# Editing a nanobody against a Toprim domain-containing protein

The target is a Toprim domain-containing protein from Acidobacteriota.

Target sequence: MLCATSGSKGGLYAWEQVQQCSEVILVEGLFDYAVLWQAGFRHLTCSLGAHLNTYQFRQLCDRPRTVFLTFDVDANGSGQQASQQLAQRLRAQGIAARRVLLPEGHDPNSFFVHGGDAGQFQALLGVAQP

Starting nanobody, numbered sequentially along the chain: QVQLVESGGGSVQAGGSLRLSCAASGQTSSIDWMGWFRQAPGKEREGVAALLWNDGSTYYADSVKGRFTVSLDNAKNTVYLQMNSLKPEDTALYYCAALAYPTDGENPGELGLYWGQGTQVTVSA

The two are predicted to dock like this:
């Protein structure tokens, strides 16, 4: 089976679907990917882990784009710091990195579990912070 | 088109174990990954565990790491979820999910998300 989007070899999941997009939503895991896909979001990829490896980082930087960083924020703030550091690294490479701040520290999976919907998520993309 | 059938749910005391099964049929060669979600009363579905089909890599929610194990039997196109050290907060309807590409090639960049009907897991204190 030729699955061009299997991130199993270190790349971003389903990268070929979004490589040509000027805007890409980046989430941390497959569960976040699945719930956003279910909600209708298609310019979507995931890192399959809390941190991008070098190959994944280069994929995001292969052409100009906006990247919506949609990572979870843990109670001690370490996820928020990692997201800010990634955004800085991406901007140093000419990528318009925007951080999506879900209410109450949710990731996309838990956001929808606690009553969030697609319209609310779309609005959060619109106000995502540099 | 992928069909998913879960089994293995039931009631168990806290600290106990259960094993869920999810048999995939139909266009199974197009599956990228399979996994398990759960839905507690009054909540949306949340991810539990996933397995990438091509290399067997596994991913877990933090709340189940070390207690749950997802595995694959390729010959049977069946994914299992071994649930150990169960807690009352694990009580939920557990759904199998599969993310797959269309097999006809008309939309080679489009994924399809498929769900089973769910199997109930109840953990008593």
């Amino acid at each position: 089976m030729l699955c061009a989007t299997s991130g199993s070899k270190g790349g971003l999941y389903a990268w070929e679907q979004v490589q040509q997009c000027s805007e890409v939503i980046l989430v941390e895991g497959l569960f976040d990917y699945a719930v956003l896909w279910q909600a209708g979001f298609r310019h979507l990829t995931c890192s399959l882990g809390a941190h991008l490896n070098t190959y994944q980082f280069r994929q995001l930087c292969d052409r100009p784009r906006t990247v919506f960083l949609t990572f979870d924020v843990d109670a001690n703030g370490s996820g928020q710091q990692a997201s800010q550091q990634l955004a800085q690294r991406l901007r140093a490479q000419g990528i318009a990195a925007r951080r999506v701040l879900l209410p109450e520290g949710h990731d996309p999976n838990s956001f929808f579990v606690h009553g969030g919907d697609a319209g609310q998520f779309q609005a959060l993309l619109g106000v995502a912070q540099p | 088109q992928v069909q998913l059938v879960e089994s293995g749910g039931g009631s168990v005391q806290a600290g106990g174990s259960l094993r869920l099964s999810c048999a995939a049929s139909g266009q199974t060669s197009s599956i990228d990954w399979m996994g398990w979600f759960r839905q507690a009363p009054g909540k949306e579905r949340e991810g539990v565990a996933a397995l990438l089909w091509n290399d067997g890599s596994t991913y877990y929610a933090d709340s189940v790491k070390g207690r749950f194990t997802v595995s694959l039997d390729n010959a049977k196109n069946t994914v299992y979820l071994q649930m150990n050290s169960l807690k009352p907060e694990d009580t939920a309807l557990y759904y199998c999910a599969a993310l797959a590409y269309p097999t006809d090639g008309e939309n080679p960049g489009e994924l399809g998300l498929y769900w089973g009907q769910g199997t109930q897991v109840t953990v008593s204190a």

All structures and outcomes here come from computational prediction, not from measurement.

## Trial 1: S29R and L111I

With S29R in CDR1 and L111I in CDR3, the nanobody comes out ahead of the starting design in the prediction. Position 29 makes no consistent contact as either serine or arginine. L111 lies against the target's Y13, Q17, Y33 and W37, while I111 keeps Q17 and W37 and trades the tyrosines for A14. The binder's Y101 also reaches A14.

Isoleucine branches closer to the backbone and may fit this patch better, but neither edit is tested alone, so neither can take the credit. Both carry forward as the parent sequence, the best design so far.

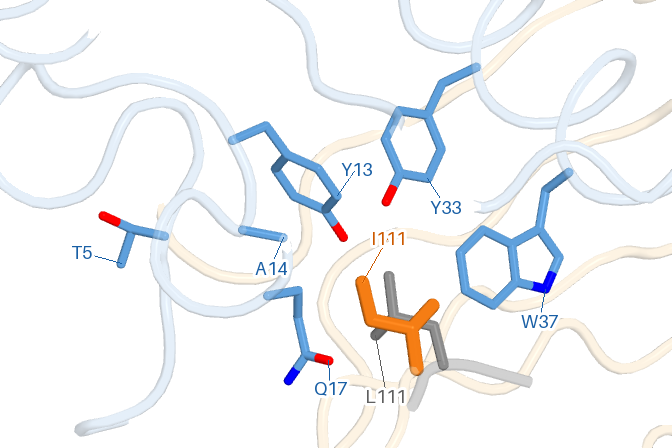
L111I near the target's Y13, A14, Q17, Y33 and W37, with the old side chain gray, the new one orange and target residues blue. The close-ups each come from a single predicted structure, whose polar contacts are dashed; the discussion ignores those that don't recur across predictions.

## Trial 2: L113F

Putting phenylalanine at CDR3 position 113 makes predicted binding weaker. L113 rests against W37 and Q38 on a target helix, whereas F113 meets A34 instead. Binder Y59 gains target L48, and binder E46 loses target V113. The flat, rigid ring is still hydrophobic but apparently cannot sit where leucine does, so L113 stays.

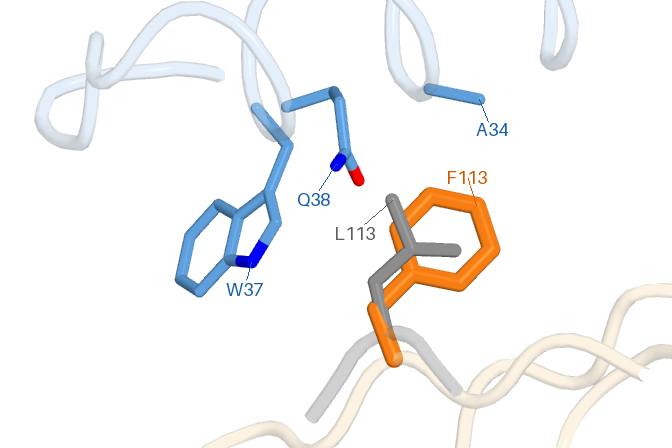
L113F with the target's A34, W37 and Q38.

## Trial 3: N54Y

N54Y, in CDR2, comes out about level with the parent sequence in the prediction. N54 has no steady partner here, and the larger tyrosine only grazes the target's S8. An aromatic ring probably has too little surface to cover at this edge of the interface. The edit is not kept.

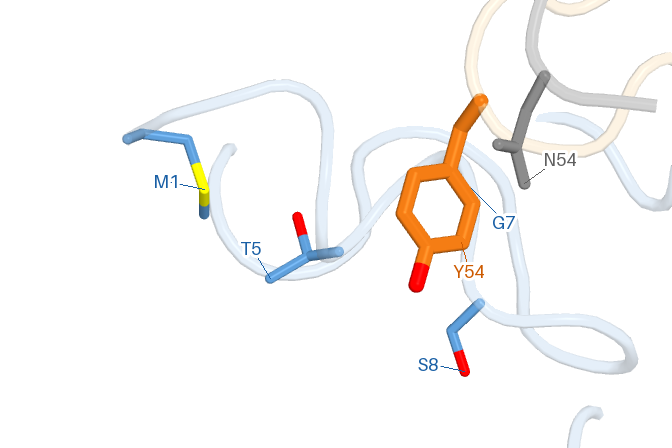
N54Y with the target's M1, T5, G7 and S8.

## Trial 4: L113Y

Predicted binding is far weaker with L113Y. Where CDR3 leucine meets the target's W37 and Q38, the tyrosine variant gives no reliable bound arrangement, so there are no new contacts to interpret. A bulky ring with a hydroxyl to satisfy may be hard to accommodate, though that is only a guess. The parent sequence is unchanged.

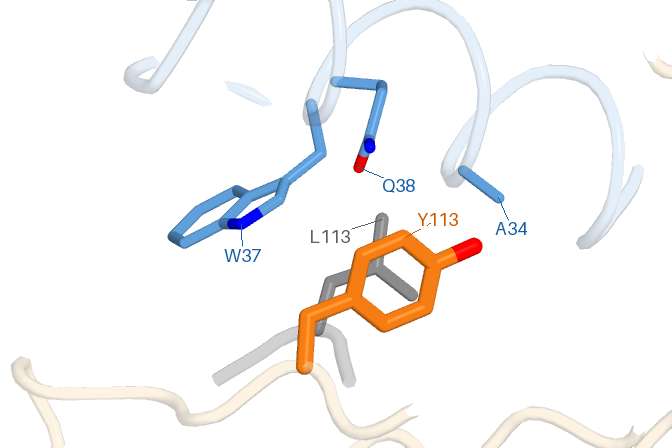
L113Y alongside the target's A34, W37 and Q38.

## Trial 5: L113W

Tryptophan at the same position comes out behind in the prediction. W113 keeps leucine's partners, target W37 and Q38, and adds A34. However, the binder's framework W115 loses its hydrogen bond to Q38. Binder E44 also moves from target F112 to V113, which binder E46 no longer touches.

The large indole seems to gain its own contacts at the expense of others, a reason to look beyond the edited residue. Leucine remains.

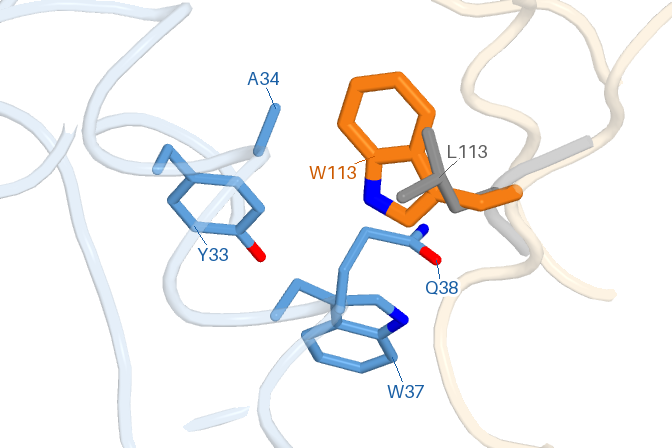
L113W among the target's Y33, A34, W37 and Q38.

## Trial 6: G109S

G109S, in CDR3, gives weaker predicted binding. The backbone of G109 hydrogen-bonds to the target's Q17, while S109 holds no steady contact and the nanobody shifts on the target. Binder Y59 picks up target L48, but binder G47 loses its backbone hydrogen bond to target N109, binder E46 leaves target V113, and binder Y101 leaves target A14.

Glycine can adopt backbone angles that are costly for other residues, and the loop may need that freedom to reach Q17. G109 is retained.

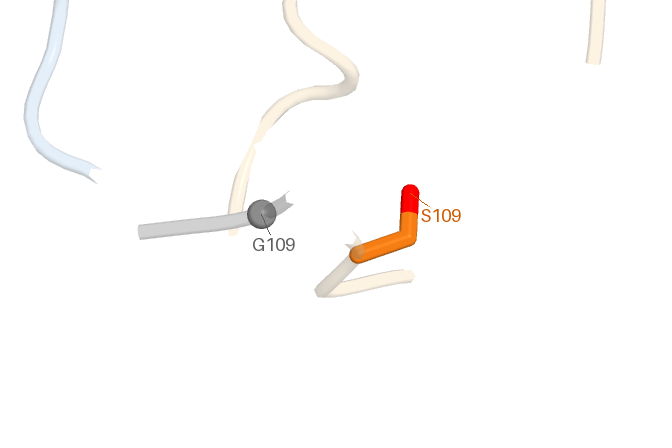
G109S, with the old binder laid onto the new pose and no target residue close enough to draw.

## Trial 7: L113P

With proline at CDR3 position 113, the design falls behind the parent sequence in the prediction. P113 touches the target's A34 and W37 but gives up leucine's contact with Q38. The pose shifts, and binder Y59 loses target L30. Proline is short and restricts the backbone, either of which could disturb how the loop sits. The edit is dropped.

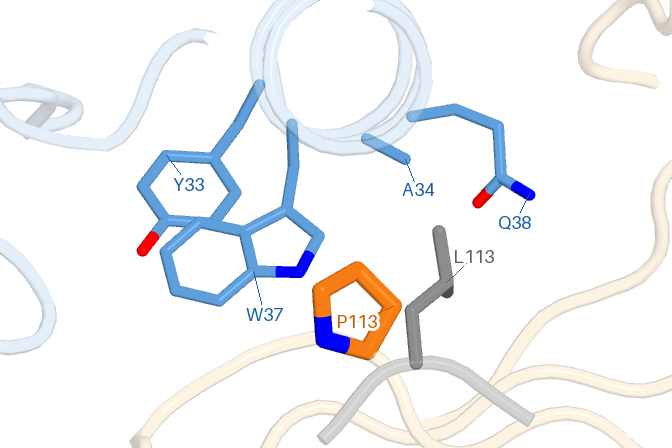
L113P near the target's Y33, A34, W37 and Q38.

## Trial 8: S30D and Y101F

Combining S30D in CDR1 with Y101F in CDR3 leaves predicted binding about the same. Neither S30 nor D30 engages the target consistently. Y101 lies against the target's A14, E16 and Q17 and hydrogen-bonds to E16. F101, lacking the hydroxyl, loses E16, keeps A14 and Q17, and adds Y13.

The new ring contact may offset the lost hydrogen bond, although an effect of S30D cannot be separated out. Neither edit carries forward.

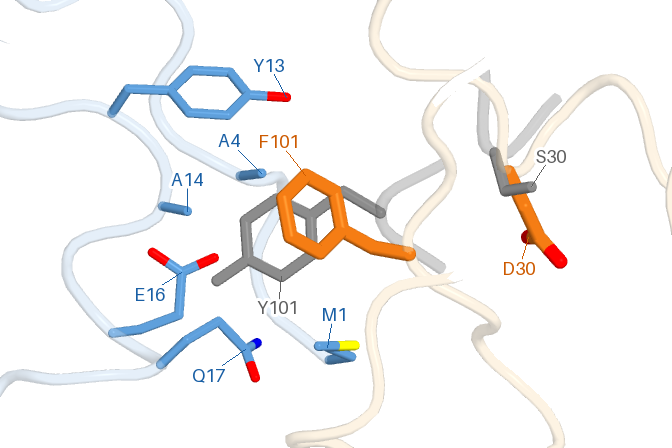
Y101F and S30D with the target's M1, A4, Y13, A14, E16 and Q17.

## Trial 9: L113H

Predicted binding is weaker when histidine replaces L113 in CDR3. H113 still meets the target's W37 but loses Q38. Its polar, planar ring is probably a poor stand-in for leucine's branched hydrocarbon, so the parent sequence stands.

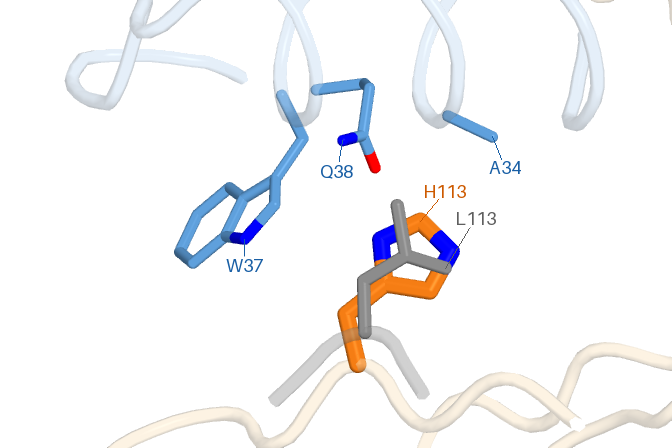
L113H beside the target's A34, W37 and Q38.

## Trial 10: Y101E

Y101E comes out far behind in the prediction. This CDR3 position loses all of tyrosine's contacts with target A14, E16 and Q17, and the glutamate hydrogen-bonds to target T5 instead. In the framework, F37, E46 and W115 lose their packing against the target's A34, V113 and Q38 respectively, though binder E44 gains target V113.

A likely cause is that a negative side chain is repelled by the target's E16, with the loss of the ring adding to the cost. The edit is discarded.

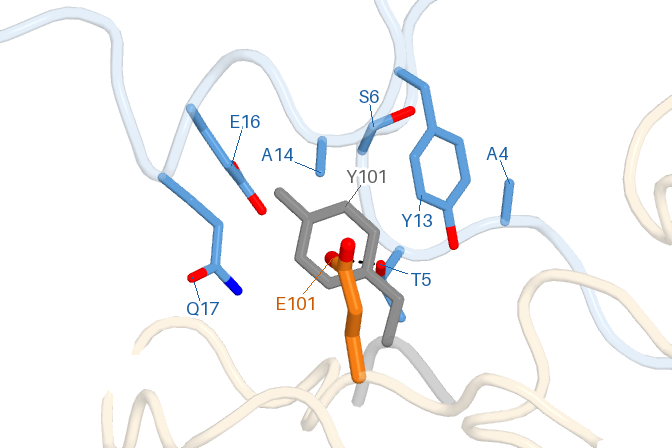
Y101E with the target's T5, Y13, A14, E16 and Q17.

## Trial 11: L99M

Methionine at CDR3 position 99 makes predicted binding stronger. L99 sits against the target's Y13 and Y33, whereas M99 keeps Y33 and reaches W37 in place of Y13. Binder I111 also gains target Y33, while binder Y101 loses target A14.

Methionine is longer and more flexible than leucine, and its sulfur interacts well with aromatic rings, which plausibly suits the space by Y33 and W37. L99M joins the parent sequence.

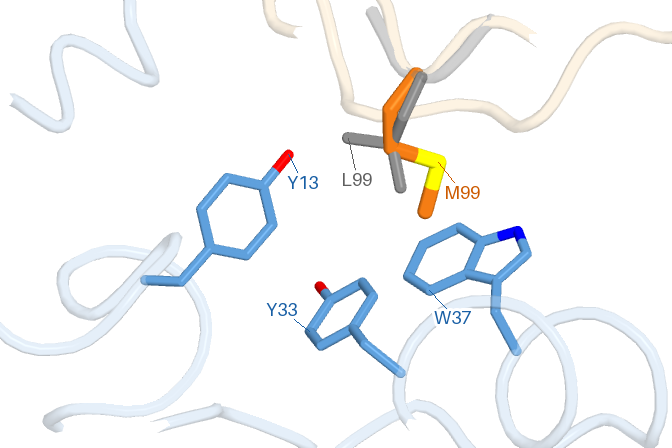
L99M with the target's Y13, Y33 and W37.

## Trial 12: Y101R

Y101R comes out ahead in the prediction. In the parent sequence, which now includes M99, this CDR3 tyrosine lies against only the target's Q17. Arginine forms a salt bridge with the target's E16 instead.

With glutamate much worse here, and phenylalanine about neutral in its paired trial, charge is the simplest explanation: E16 appears to favor a positive partner and repel a negative one. R101 carries forward.

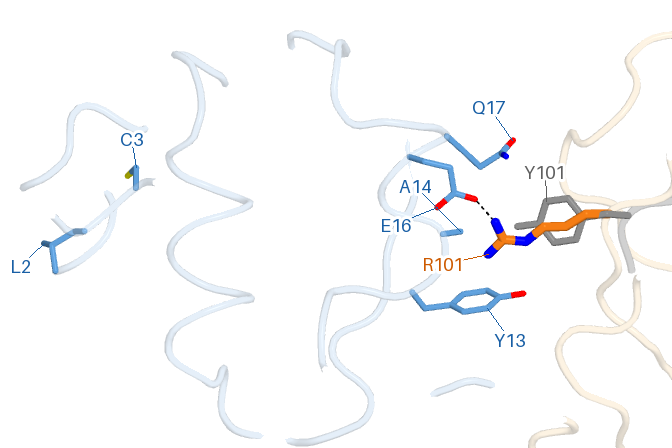
Y101R near the target's Y13, A14, E16 and Q17.

## Trial 13: L113V

Shortening CDR3 L113 to valine makes predicted binding much weaker. In the current parent sequence, leucine spans the target's A34, W37 and Q38. Valine reaches only W37, and binder M99 loses its own contact with that tryptophan.

Hydrophobicity alone seems insufficient. Larger, smaller and more polar replacements all do worse, suggesting that leucine's particular length and shape matter, and it stays.

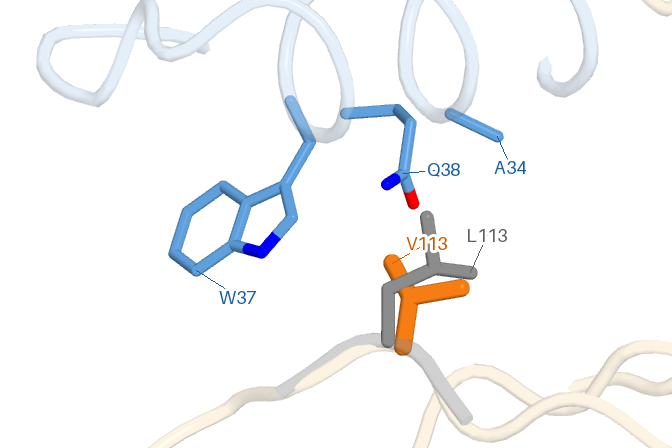
L113V next to the target's A34, W37 and Q38.

## Trial 14: E110S

Predicted binding is essentially unchanged by E110S in CDR3. Glutamate and serine both just brush the target's Q17, so the charge and length of this side chain probably contribute little. The parent sequence keeps E110.

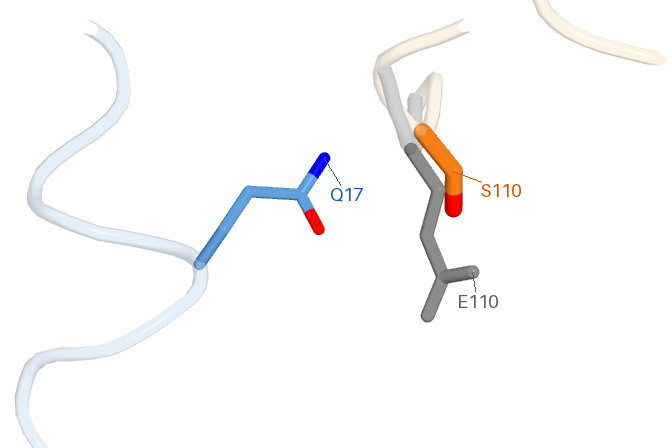
E110S with the target's Q17.

## Trial 15: W33I

Replacing W33 in CDR1 with isoleucine puts the design far behind in the prediction. The tryptophan covers the target's Y13, L30 and A34, while isoleucine keeps Y13 and L30 but misses A34. Binder I111 also trades target Y33 for A14. The broad indole probably fills space that a smaller aliphatic group leaves open, so the binder's W33 is retained.

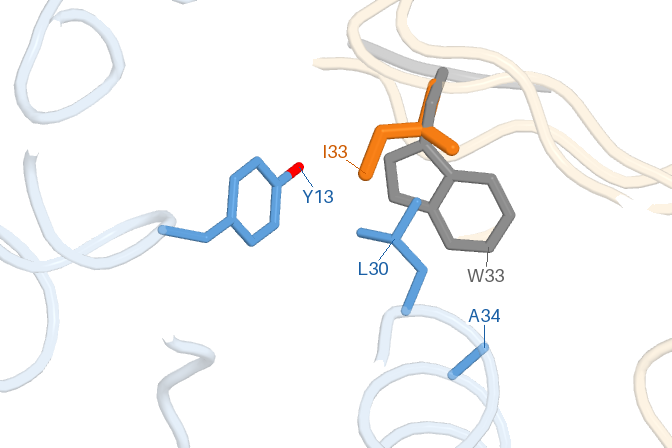
W33I with the target's Y13, L30 and A34.

## Trial 16: Y59V

Y59V, in CDR2, results in weaker predicted binding. Y59 rests on the target's L30, whereas V59 touches the neighboring F31 instead. The swap alone does not explain the drop, though the short valine likely buries less hydrophobic surface than the ring. Tyrosine stays.

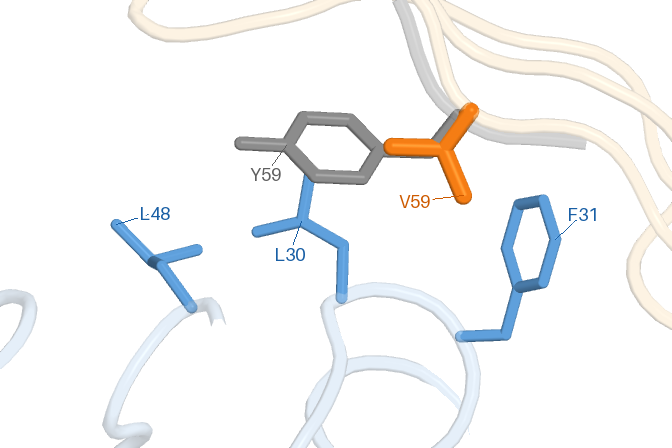
Y59V with the target's L30, F31 and L48.

## The final design and what the target favors

The best design overall comes from trial 12 and carries S29R, L99M, Y101R and L111I. It comes out far ahead of the start in the prediction, with a confidently modelled interface.

Final sequence: QVQLVESGGGSVQAGGSLRLSCAASGQTRSIDWMGWFRQAPGKEREGVAALLWNDGSTYYADSVKGRFTVSLDNAKNTVYLQMNSLKPEDTALYYCAAMARPTDGENPGEIGLYWGQGTQVTVSA

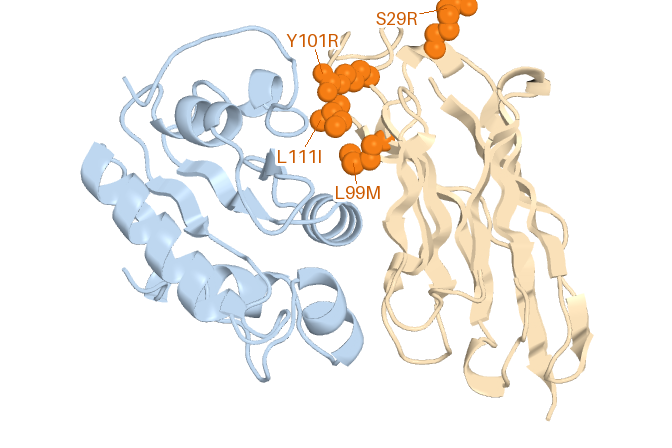
The whole final complex, with the target pale blue, the binder pale orange and side chains that differ from the start as orange spheres.

The predictions favor closely fitted hydrophobic side chains over the target's Y13, L30, Y33, A34 and W37. On the binder, that means a broad tryptophan at 33, tyrosine rather than valine at 59, a flexible methionine at 99 and leucine at 113. I111 sits in the same cluster, although its benefit is never separated from that of S29R.

Around this patch, the predictions favor a positive residue at binder position 101 to pair with target E16, and glycine at binder 109, whose backbone bonds to target Q17. The unedited framework also takes part: binder F37 meets target F31 and A34, binder W115 hydrogen-bonds to target Q38, and binder residues 44 to 47 lie along target N109, F112 and V113.

The changes to avoid, according to the predictions, are a negative charge at binder position 101, serine at 109, smaller aliphatic residues at 33 or 59, and rings or shorter side chains at 113. The edits tried at the peripheral binder positions 54 and 110 make little predicted difference.